Fitting a minibinder to a DUF4192 family protein

How do you grip a surface that is part grease and part charge? This site on a DUF4192 family protein from Tessaracoccus antarcticus mixes leucines, prolines and a tryptophan with glutamates and a lysine. A binder has to cover the nonpolar patches without stranding charged groups away from water.

The target sequence is: MLLSRHVACDDQPGSDPTELALLLQDEELFGEVLAQLSTSSAERLRPRLAAARRVSDDTVAPNVLALLVLACWLDGEGAQQSDCLGQLESLDPCHPLMPLLVAMHHKAAPPGIWDL

The starting binder, 94 residues long, is: MRRRRILRELLRELRRLIRLIGNPELADILDEVIDEVDEEVDYPEDEIPEETFERIASIIEDLAKIVAKNASSEEARRRYRRIVRRLREARAED

In silico complex, binder last:
């Protein structure tokens, strides 16, 4: 219920980036945002994840960055994708999504494969 | 080596779940990722440390959620729930 404010459409003006960053530390809520990411949702979610990244310290940032890498890939923001992946590698090279994020990046996988 | 056995069981279930994905390019990428994870489980050590177990378990759970979303079938959801249940059981035992 609380998480839905952050993944819903842009009708809600008050998405708090600090709240989103902290919610993503919960494994279930992280998984919910991961499941919501698609080529259609990334346009809305990428800016919210980017705002959350800007307010995150080094212990909070890795989960935000992992989802932001995916959102950038899905939204076609390759420069931001590469930058965020580099930040994640520096902060948490053992992040659970790292094997997937590196594989997608190295293969230059088209984002359309995600939506099937 | 209880942790290694659990992770091998979960990786087998995850591979079965991946076979339900309709897109072969995504399935191939996920199979390659799982092969890399499998190497971490297979390389000999006397025990898998708790932090390593939790990291690999988290990889499995995240991948299973992605796959279940993309397969969108009752069988995929059932297999996903089995993986999650097994992980909860393993974590509760620690």
């Amino acid at each position: 219920m609380l998480l839905s404010r952050h993944v819903a459409c842009d009708d809600q003006p008050g998405s708090d980036p600090t709240e989103l960053a902290l919610l993503l530390q919960d494994e279930e809520l992280f998984g919910e945002v991961l499941a919501q990411l698609s080529t259609s949702s990334a346009e809305r979610l990428r800016p919210r994840l980017a705002a959350a990244r800007r307010v995150s310290d080094d212990t909070v940032a890795p989960n935000v960055l992992a989802l932001l890498v995916l959102a950038c890939w899905l939204d076609g923001e390759g420069a931001q994708q590469s930058d965020c992946l580099g930040q994640l590698e520096s902060l948490d090279p053992c992040h659970p999504l790292m094997p997937l994020l590196v594989a997608m990046h190295h293969k230059a996988a088209p984002p359309g494969i995600w939506d099937l | 080596m209880r942790r290694r056995r659990i992770l091998r069981e979960l990786l087998r279930e995850l591979r079965r779940l991946i076979r339900l994905i309709g897109n072969p390019e995504l399935a191939d990428i996920l199979d390659e990722v799982i092969d890399e994870v499998d190497e971490e489980v297979d390389y000999p050590e006397d025990e898998i440390p708790e932090e390593t177990f939790e990291r690999i378990a988290s990889i499995i759970e995240d991948l299973a959620k992605i796959v279940a979303k993309n397969a969108s079938s009752e069988e995929a959801r059932r297999r996903y729930r089995r993986i999650v249940r097994r992980l909860r059981e393993a974590r509760a035992e620690d």

All structures and outcomes here are computed, not measured in the lab. The binder meets the target mainly through its second and third helices. Each step mutates the running best, initially the starting binder, and is judged against it.

What happens to affinity when N23Q enters the binder? Prediction: it falls sharply. The binder's Asn23, in a loop, rests against target Ile113 and Leu116. Glutamine keeps the amide and adds just one methylene, yet the variant has no reliable placement on the target. The contacts don't explain so large an effect.

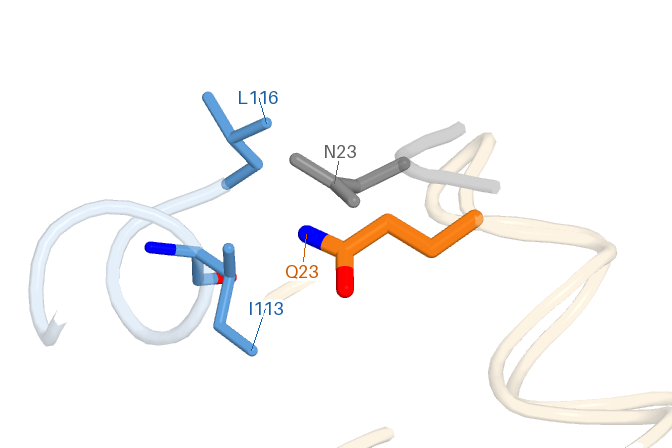
N23Q on the earlier design's pose, with the old side chain gray, the new one orange, and target Ile113 and Leu116 blue. Throughout, dashed lines are the polar contacts of just the one model drawn; a bond that most other predictions lack is treated as absent in the text.

Is L26E+D62W likely to hurt the interaction? Prediction: yes, badly. Binder Leu26, in helix 2, touches target Ile113, while Asp62, in helix 3, lies against target Leu34 and Leu97. No convincing complex forms afterward. A new charge on a nonpolar contact or tryptophan's bulk could be responsible.

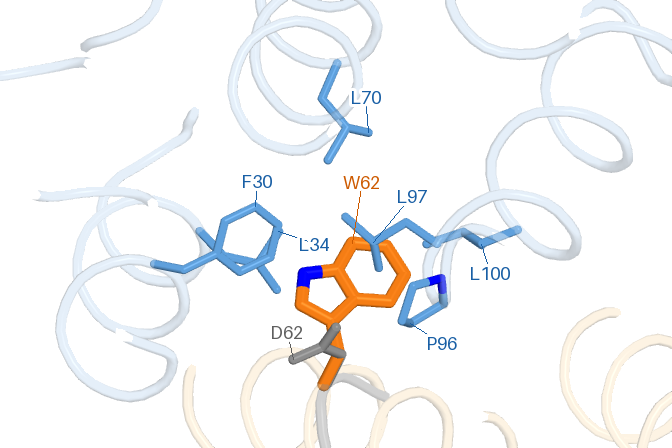
D62W on the earlier design's pose, with target Phe30, Leu34, Pro96 and Leu97.

Is binding preserved, improved or reduced by E36Q+R55F? Prediction: reduced. Binder position 36, in helix 2, only grazes target Pro99 either way. In helix 3, Phe55 keeps arginine's contact with target Cys94 and adds Pro96, but binder Lys69 loses its hydrogen bond to the backbone of target Leu37. That loss may outweigh the extra packing.

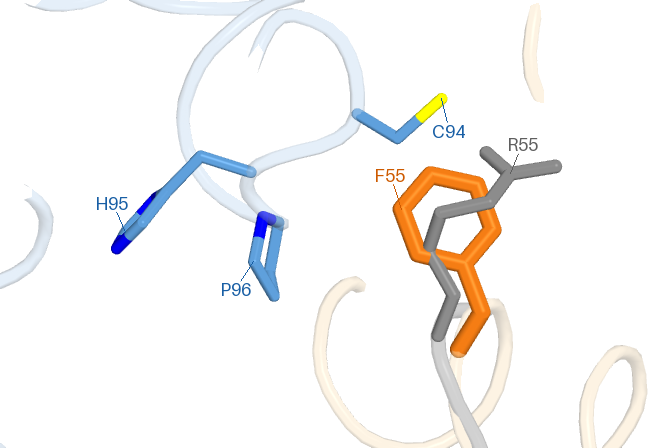
R55F beside target Cys94, His95 and Pro96.

Would you keep the V33L+K65H variant or drop it? Prediction: drop it, as binding suffers greatly. The binder's Val33, in helix 2, sits on target Pro99, and its Lys65, in helix 3, lies across target Gly31 and Ala35. The variant's position is uncertain. Leucine may crowd the proline, or histidine may fit poorly where a flexible chain lay.

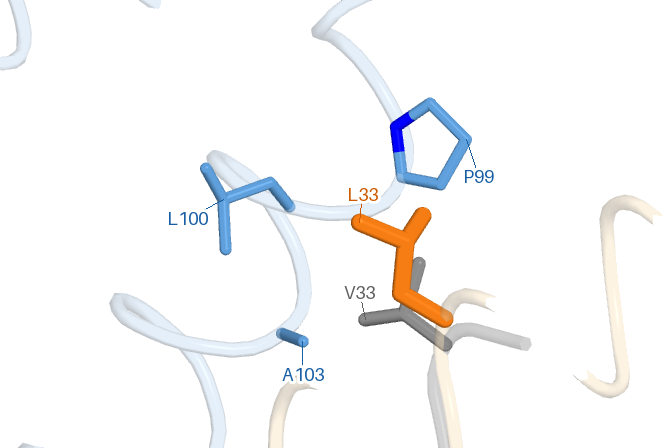
V33L near target Pro99, Leu100 and Ala103.

Could S72V weaken the interaction? Prediction: unlikely, as it stays about the same. Neither serine nor valine at this binder loop position makes lasting contact with the target, so the added nonpolar surface has nothing to cover. The starting binder remains the running best.

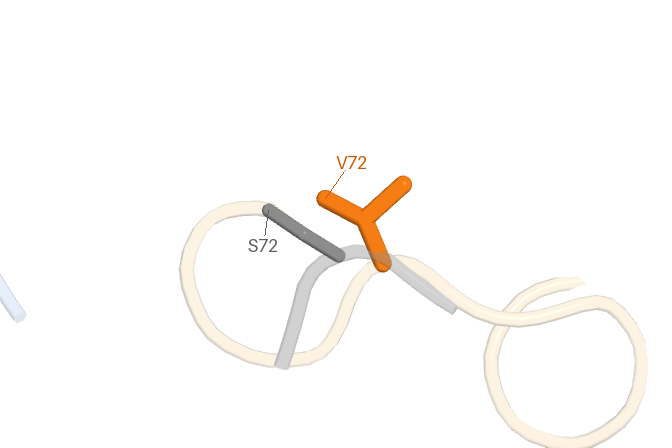
S72V, with no target residue close enough to draw.

With I59R, is binding tightened or loosened? Prediction: greatly loosened, by the look of it. Binder Ile59, in helix 3, presses on target Pro96, and with arginine there the binder finds no dependable pose. A long, charged side chain is plausibly awkward against this compact, nonpolar ring.

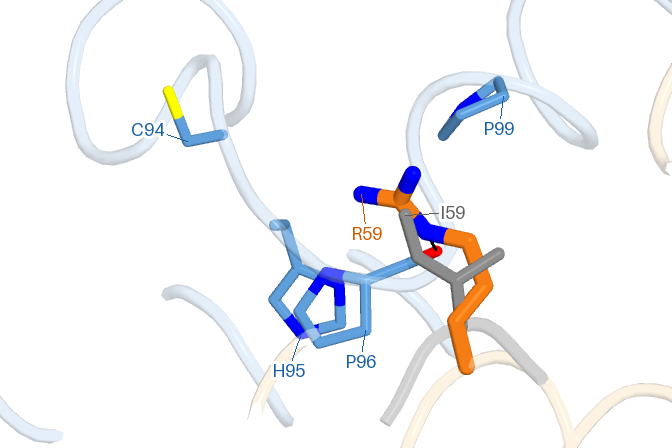
I59R near target Cys94, His95, Pro96 and Pro99.

How does affinity respond to I59A? Prediction: it rises. Alanine still touches target Pro96, using only a methyl group. The contact partner is unchanged, but the smaller side chain may let helix 3 settle more comfortably. This variant becomes the running best.

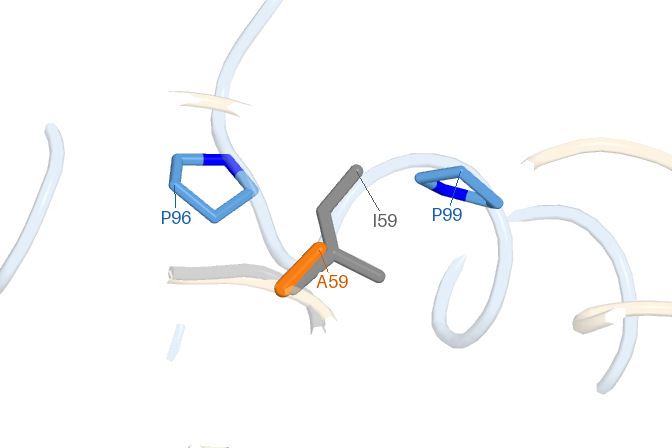
I59A beside target Pro96 and Pro99.

Is N70H likely to hurt the interaction? Prediction: no, it probably stays the same. Binder Asn70, in helix 3, hydrogen-bonds to the backbone of target Trp114. Histidine keeps that bond and also leans on the tryptophan, but the extra contact brings no clear gain, so the mutation is set aside.

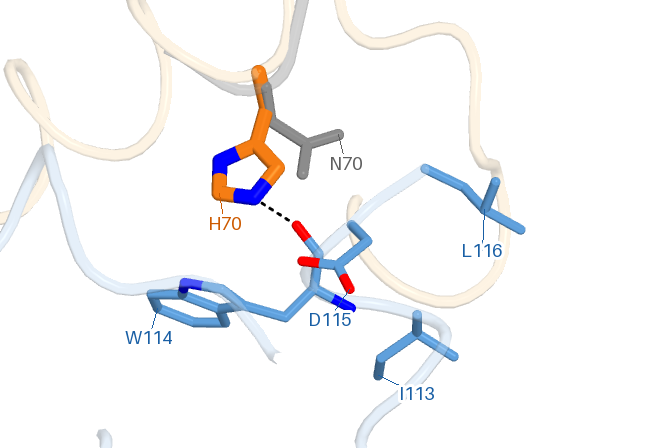
N70H with target Ile113, Trp114, Asp115 and Leu116.

Does N23W+K69A preserve, improve or reduce binding? Prediction: it reduces it severely. In the running best, Asn23 touches target Leu116, while Lys69, in helix 3, rests on target Ala35 and hydrogen-bonds to the backbones of Ala35 and Leu37. The variant has no trustworthy pose. Alanine cannot make those side-chain bonds, and tryptophan may disturb the binder's loop.

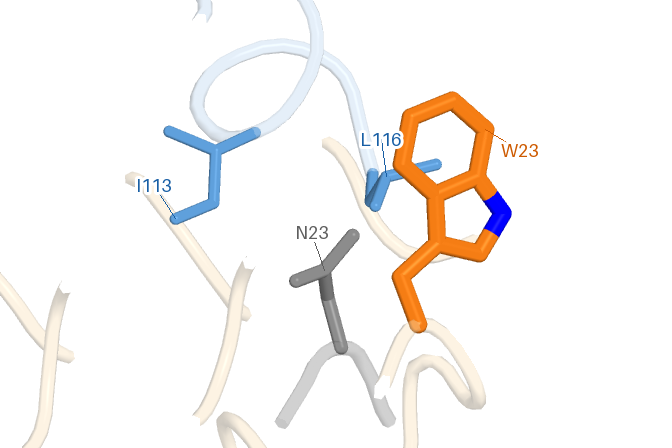
N23W near target Ile113 and Leu116.

Would you keep or drop N23Q+K65I? Prediction: drop it, since binding is far weaker. Binder Asn23 starts against target Leu116, and Lys65 against target Gly31 and Ala35, but the variant cannot be placed reliably. N23Q did as much alone in the starting binder, so this says little about isoleucine.

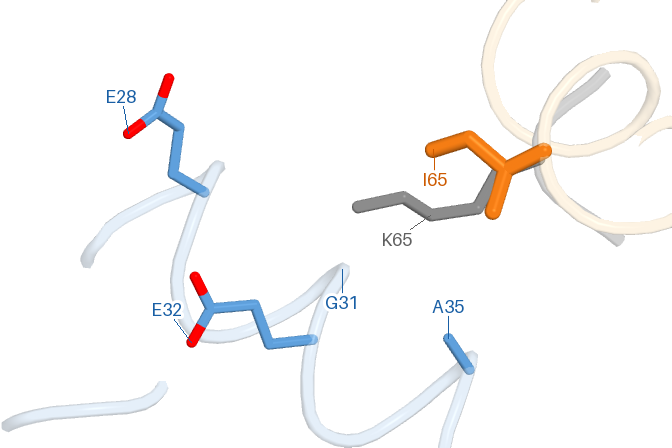
K65I on the earlier design's pose, with target Glu28, Gly31, Glu32 and Ala35.

Could L26I+D62S weaken the interaction? Prediction: yes, and by a lot. Binder Leu26 meets target Ile113, and Asp62 meets target Leu34 and Leu97. With both replaced, no clear binding arrangement emerges. Isoleucine's branch near the backbone may alter the fit, or serine may leave the leucines poorly covered.

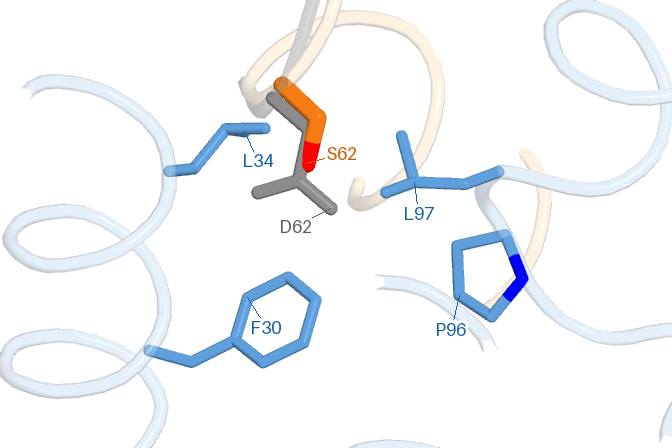
D62S near target Phe30, Leu34, Pro96 and Leu97.

Does E25D+I66V tighten or loosen binding? Prediction: it seems to loosen it. Each mutation removes one carbon. In helix 2, Asp25 hardly reaches target Ile113, which glutamate lay against. In helix 3, Val66 keeps isoleucine's partners, target Leu34 and Trp114. Binder Asp62 gains contact with target Phe30, but apparently not enough to offset the shorter side chains.

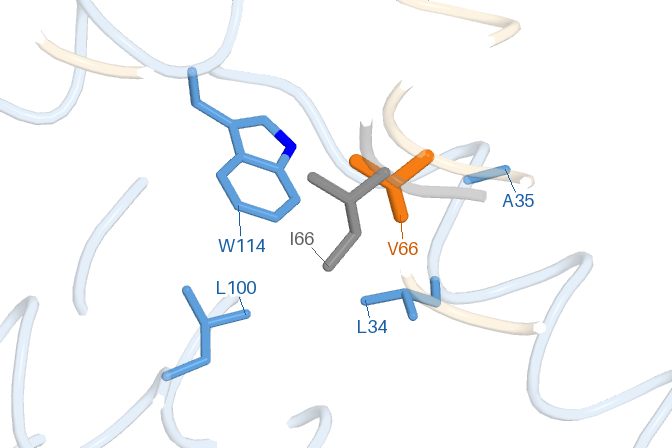
I66V among target Leu34, Ala35, Leu100 and Trp114.

What happens to affinity with E25Y+K69P? Prediction: it falls steeply. Binder Tyr25 keeps target Ile113 and adds Pro110. Pro69, however, only brushes target Ala35, and lysine's hydrogen bonds to the backbones of Ala35 and Leu37 are gone. Proline also disrupts helices, making it the likelier cause, though neither mutation is tested alone.

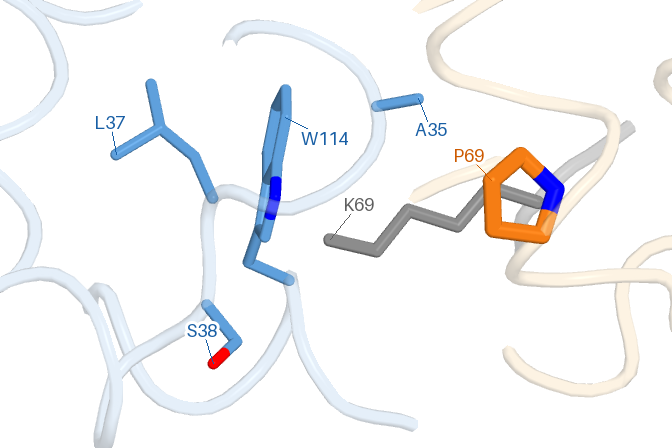
K69P near target Ala35, Leu37, Ser38 and Trp114.

Should we expect N23G+E25R to hurt the interaction? Prediction: yes, heavily. Binder Asn23 and Glu25 lie against target Leu116 and Ile113 respectively, and the variant has no settled pose. Glycine removes a side chain and frees the loop, while arginine reverses a charge. Either could matter.

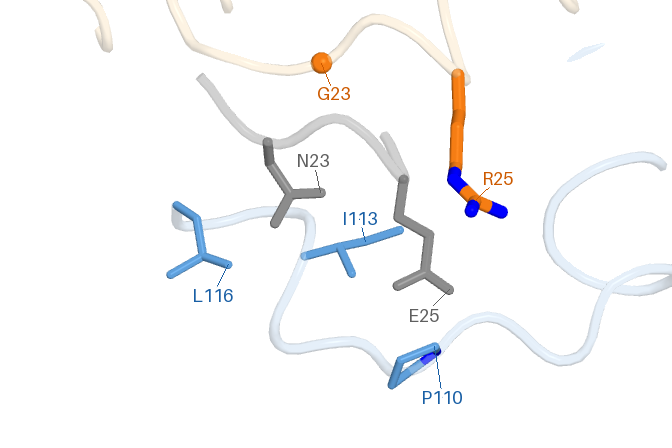
N23G+E25R on the earlier design's pose, with target Pro110, Ile113 and Leu116.

Is binding preserved, improved or reduced by N23Q alone, now alongside Ala59? Prediction: greatly reduced. Asparagine touches target Leu116, and glutamine again leaves the binder without a credible placement. Asparagine often shapes turns and the starts of helices, so its role may lie within the binder itself.

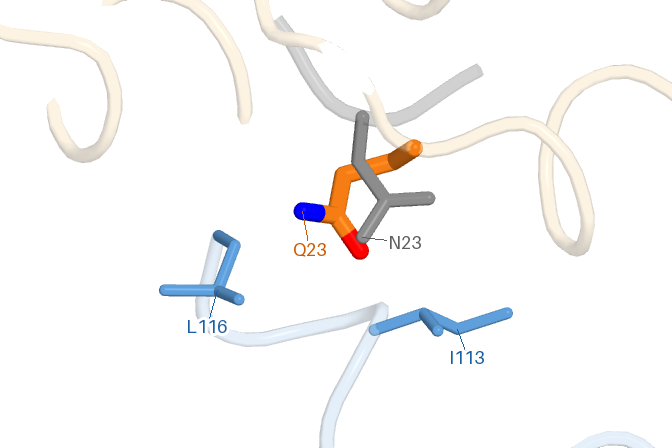
N23Q near target Ile113 and Leu116.

Would you keep or drop R3P+D62F? Prediction: keep it, as binding improves. Binder position 3, in a loop, stays clear of the target with either residue. Phe62 retains aspartate's contacts with target Leu34 and Leu97 and extends to Glu27, Phe30 and Pro96. An aromatic ring should suit this largely nonpolar patch better than a carboxylate, although proline's share is not separated out. Both mutations join the running best.

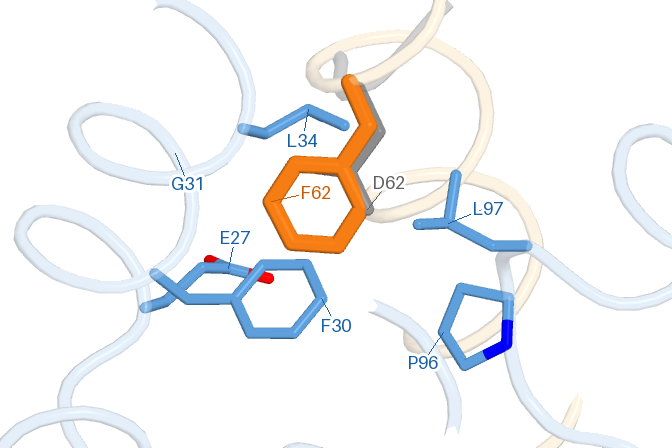
D62F among target Glu27, Phe30, Gly31, Leu34, Pro96 and Leu97.

Could E61H+N70H weaken the interaction? Prediction: unlikely, as it should strengthen it. Binder Glu61, in helix 3, sits near the like charge of target Glu27, whereas histidine packs against that glutamate and hydrogen-bonds to it. Asn70 now only skims target Ile113 through Leu116, while His70 rests on Trp114 and bonds to its backbone.

Elsewhere, binder Leu26 gains contact with target Trp114, Lys69 picks up a bond to the backbone of target Ala35, and Asn23 leaves target Leu116. Since N70H alone changed little earlier, relief of the charge repulsion is a plausible explanation, but E61H is never isolated. The pair enters the running best.

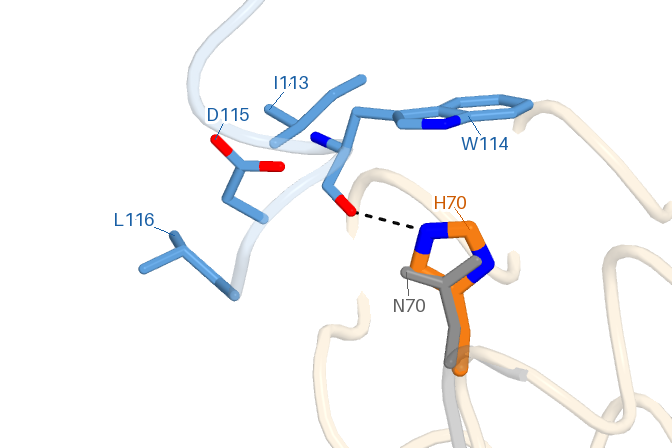
N70H beside target Ile113, Trp114, Asp115 and Leu116.

With F62Q, is binding tightened or loosened? Prediction: loosened, it appears. Glutamine keeps target Phe30 and Leu34 and hydrogen-bonds to the backbone of Glu27, but gives up the ring's contacts with Gly31, Pro96 and Leu97. Binder Leu63 gains target Leu100, while His61 loses its bond to Glu27. This single mutation supports the value of broad nonpolar coverage, and Phe62 stays.

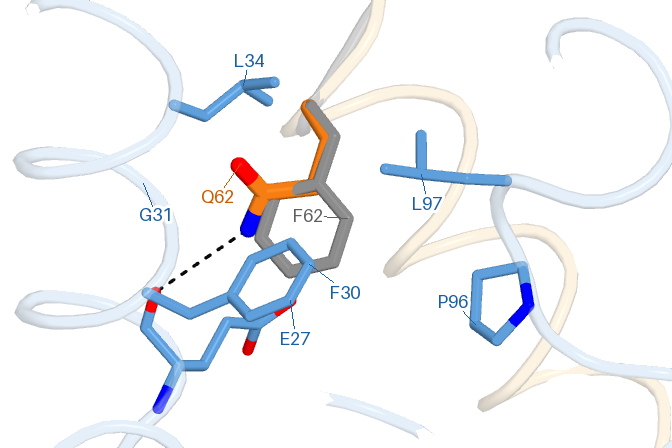
F62Q among target Glu27, Phe30, Gly31, Leu34, Pro96 and Leu97.

What happens to affinity when E25D+A59R is introduced? Prediction: it falls. Binder Asp25 again nearly loses target Ile113. Arg59 keeps alanine's contact with target Pro96, adds Pro99, and hydrogen-bonds to the backbones of Cys94, His95 and Pro96. Yet binder Val37 comes off target Pro99, and Phe62 off target Gly31. Arginine may be nudging its neighbours aside, though aspartate could share the cost. Neither is kept.

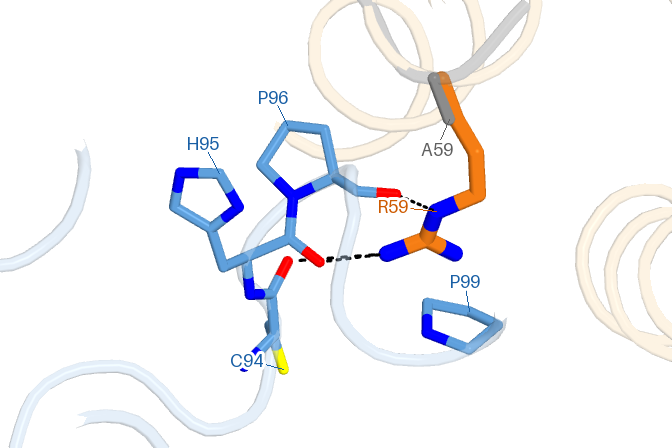
A59R beside target Cys94, His95, Pro96 and Pro99.

The best design overall carries R3P+I59A+E61H+D62F+N70H. It has a confidently modelled interface and is predicted to bind far better than the starting binder.

Its sequence is: MRPRRILRELLRELRRLIRLIGNPELADILDEVIDEVDEEVDYPEDEIPEETFERIASAIHFLAKIVAKHASSEEARRRYRRIVRRLREARAED

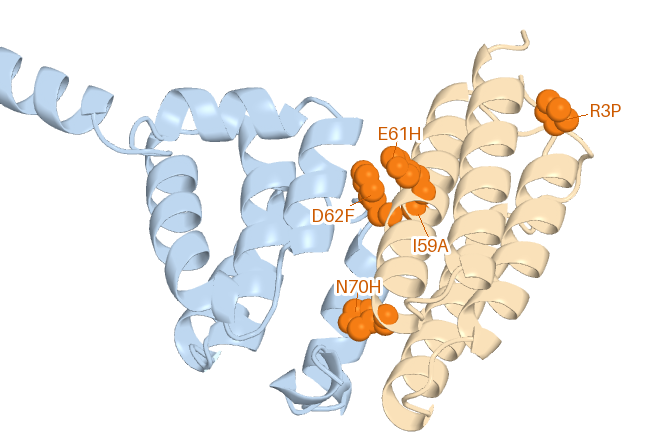
The final complex, with the target pale blue, the binder pale orange, and side chains that differ from the start as orange spheres.

So what does this target want? The predictions favor nonpolar side chains sized to their spots. On the binder, that means phenylalanine at 62 to span target Phe30, Leu34, Pro96 and Leu97, and a small alanine at 59 against Pro96. Binder Leu26 and Ile66 cover target Trp114, Val33 and Val37 meet Pro99, and Ile29 lies on Met104 and Lys107.

Around that core, the predictions favor complementary polar groups. Target Glu27 takes hydrogen bonds from binder Ser58 and His61 and a salt bridge from Arg91. Binder Glu32 pairs with target Lys107, and binder Lys65 with target Glu32. Binder Lys69 and His70 bond to the target's backbone, and Glu25 is long enough to reach target Ile113.

The predictions argue against glutamine at binder position 23 or 62, and against arginine at 59. More tentatively, because the evidence comes from paired mutations, they discourage other replacements for Asn23, an acid facing target Glu27, shortening Glu25 and giving up Lys69.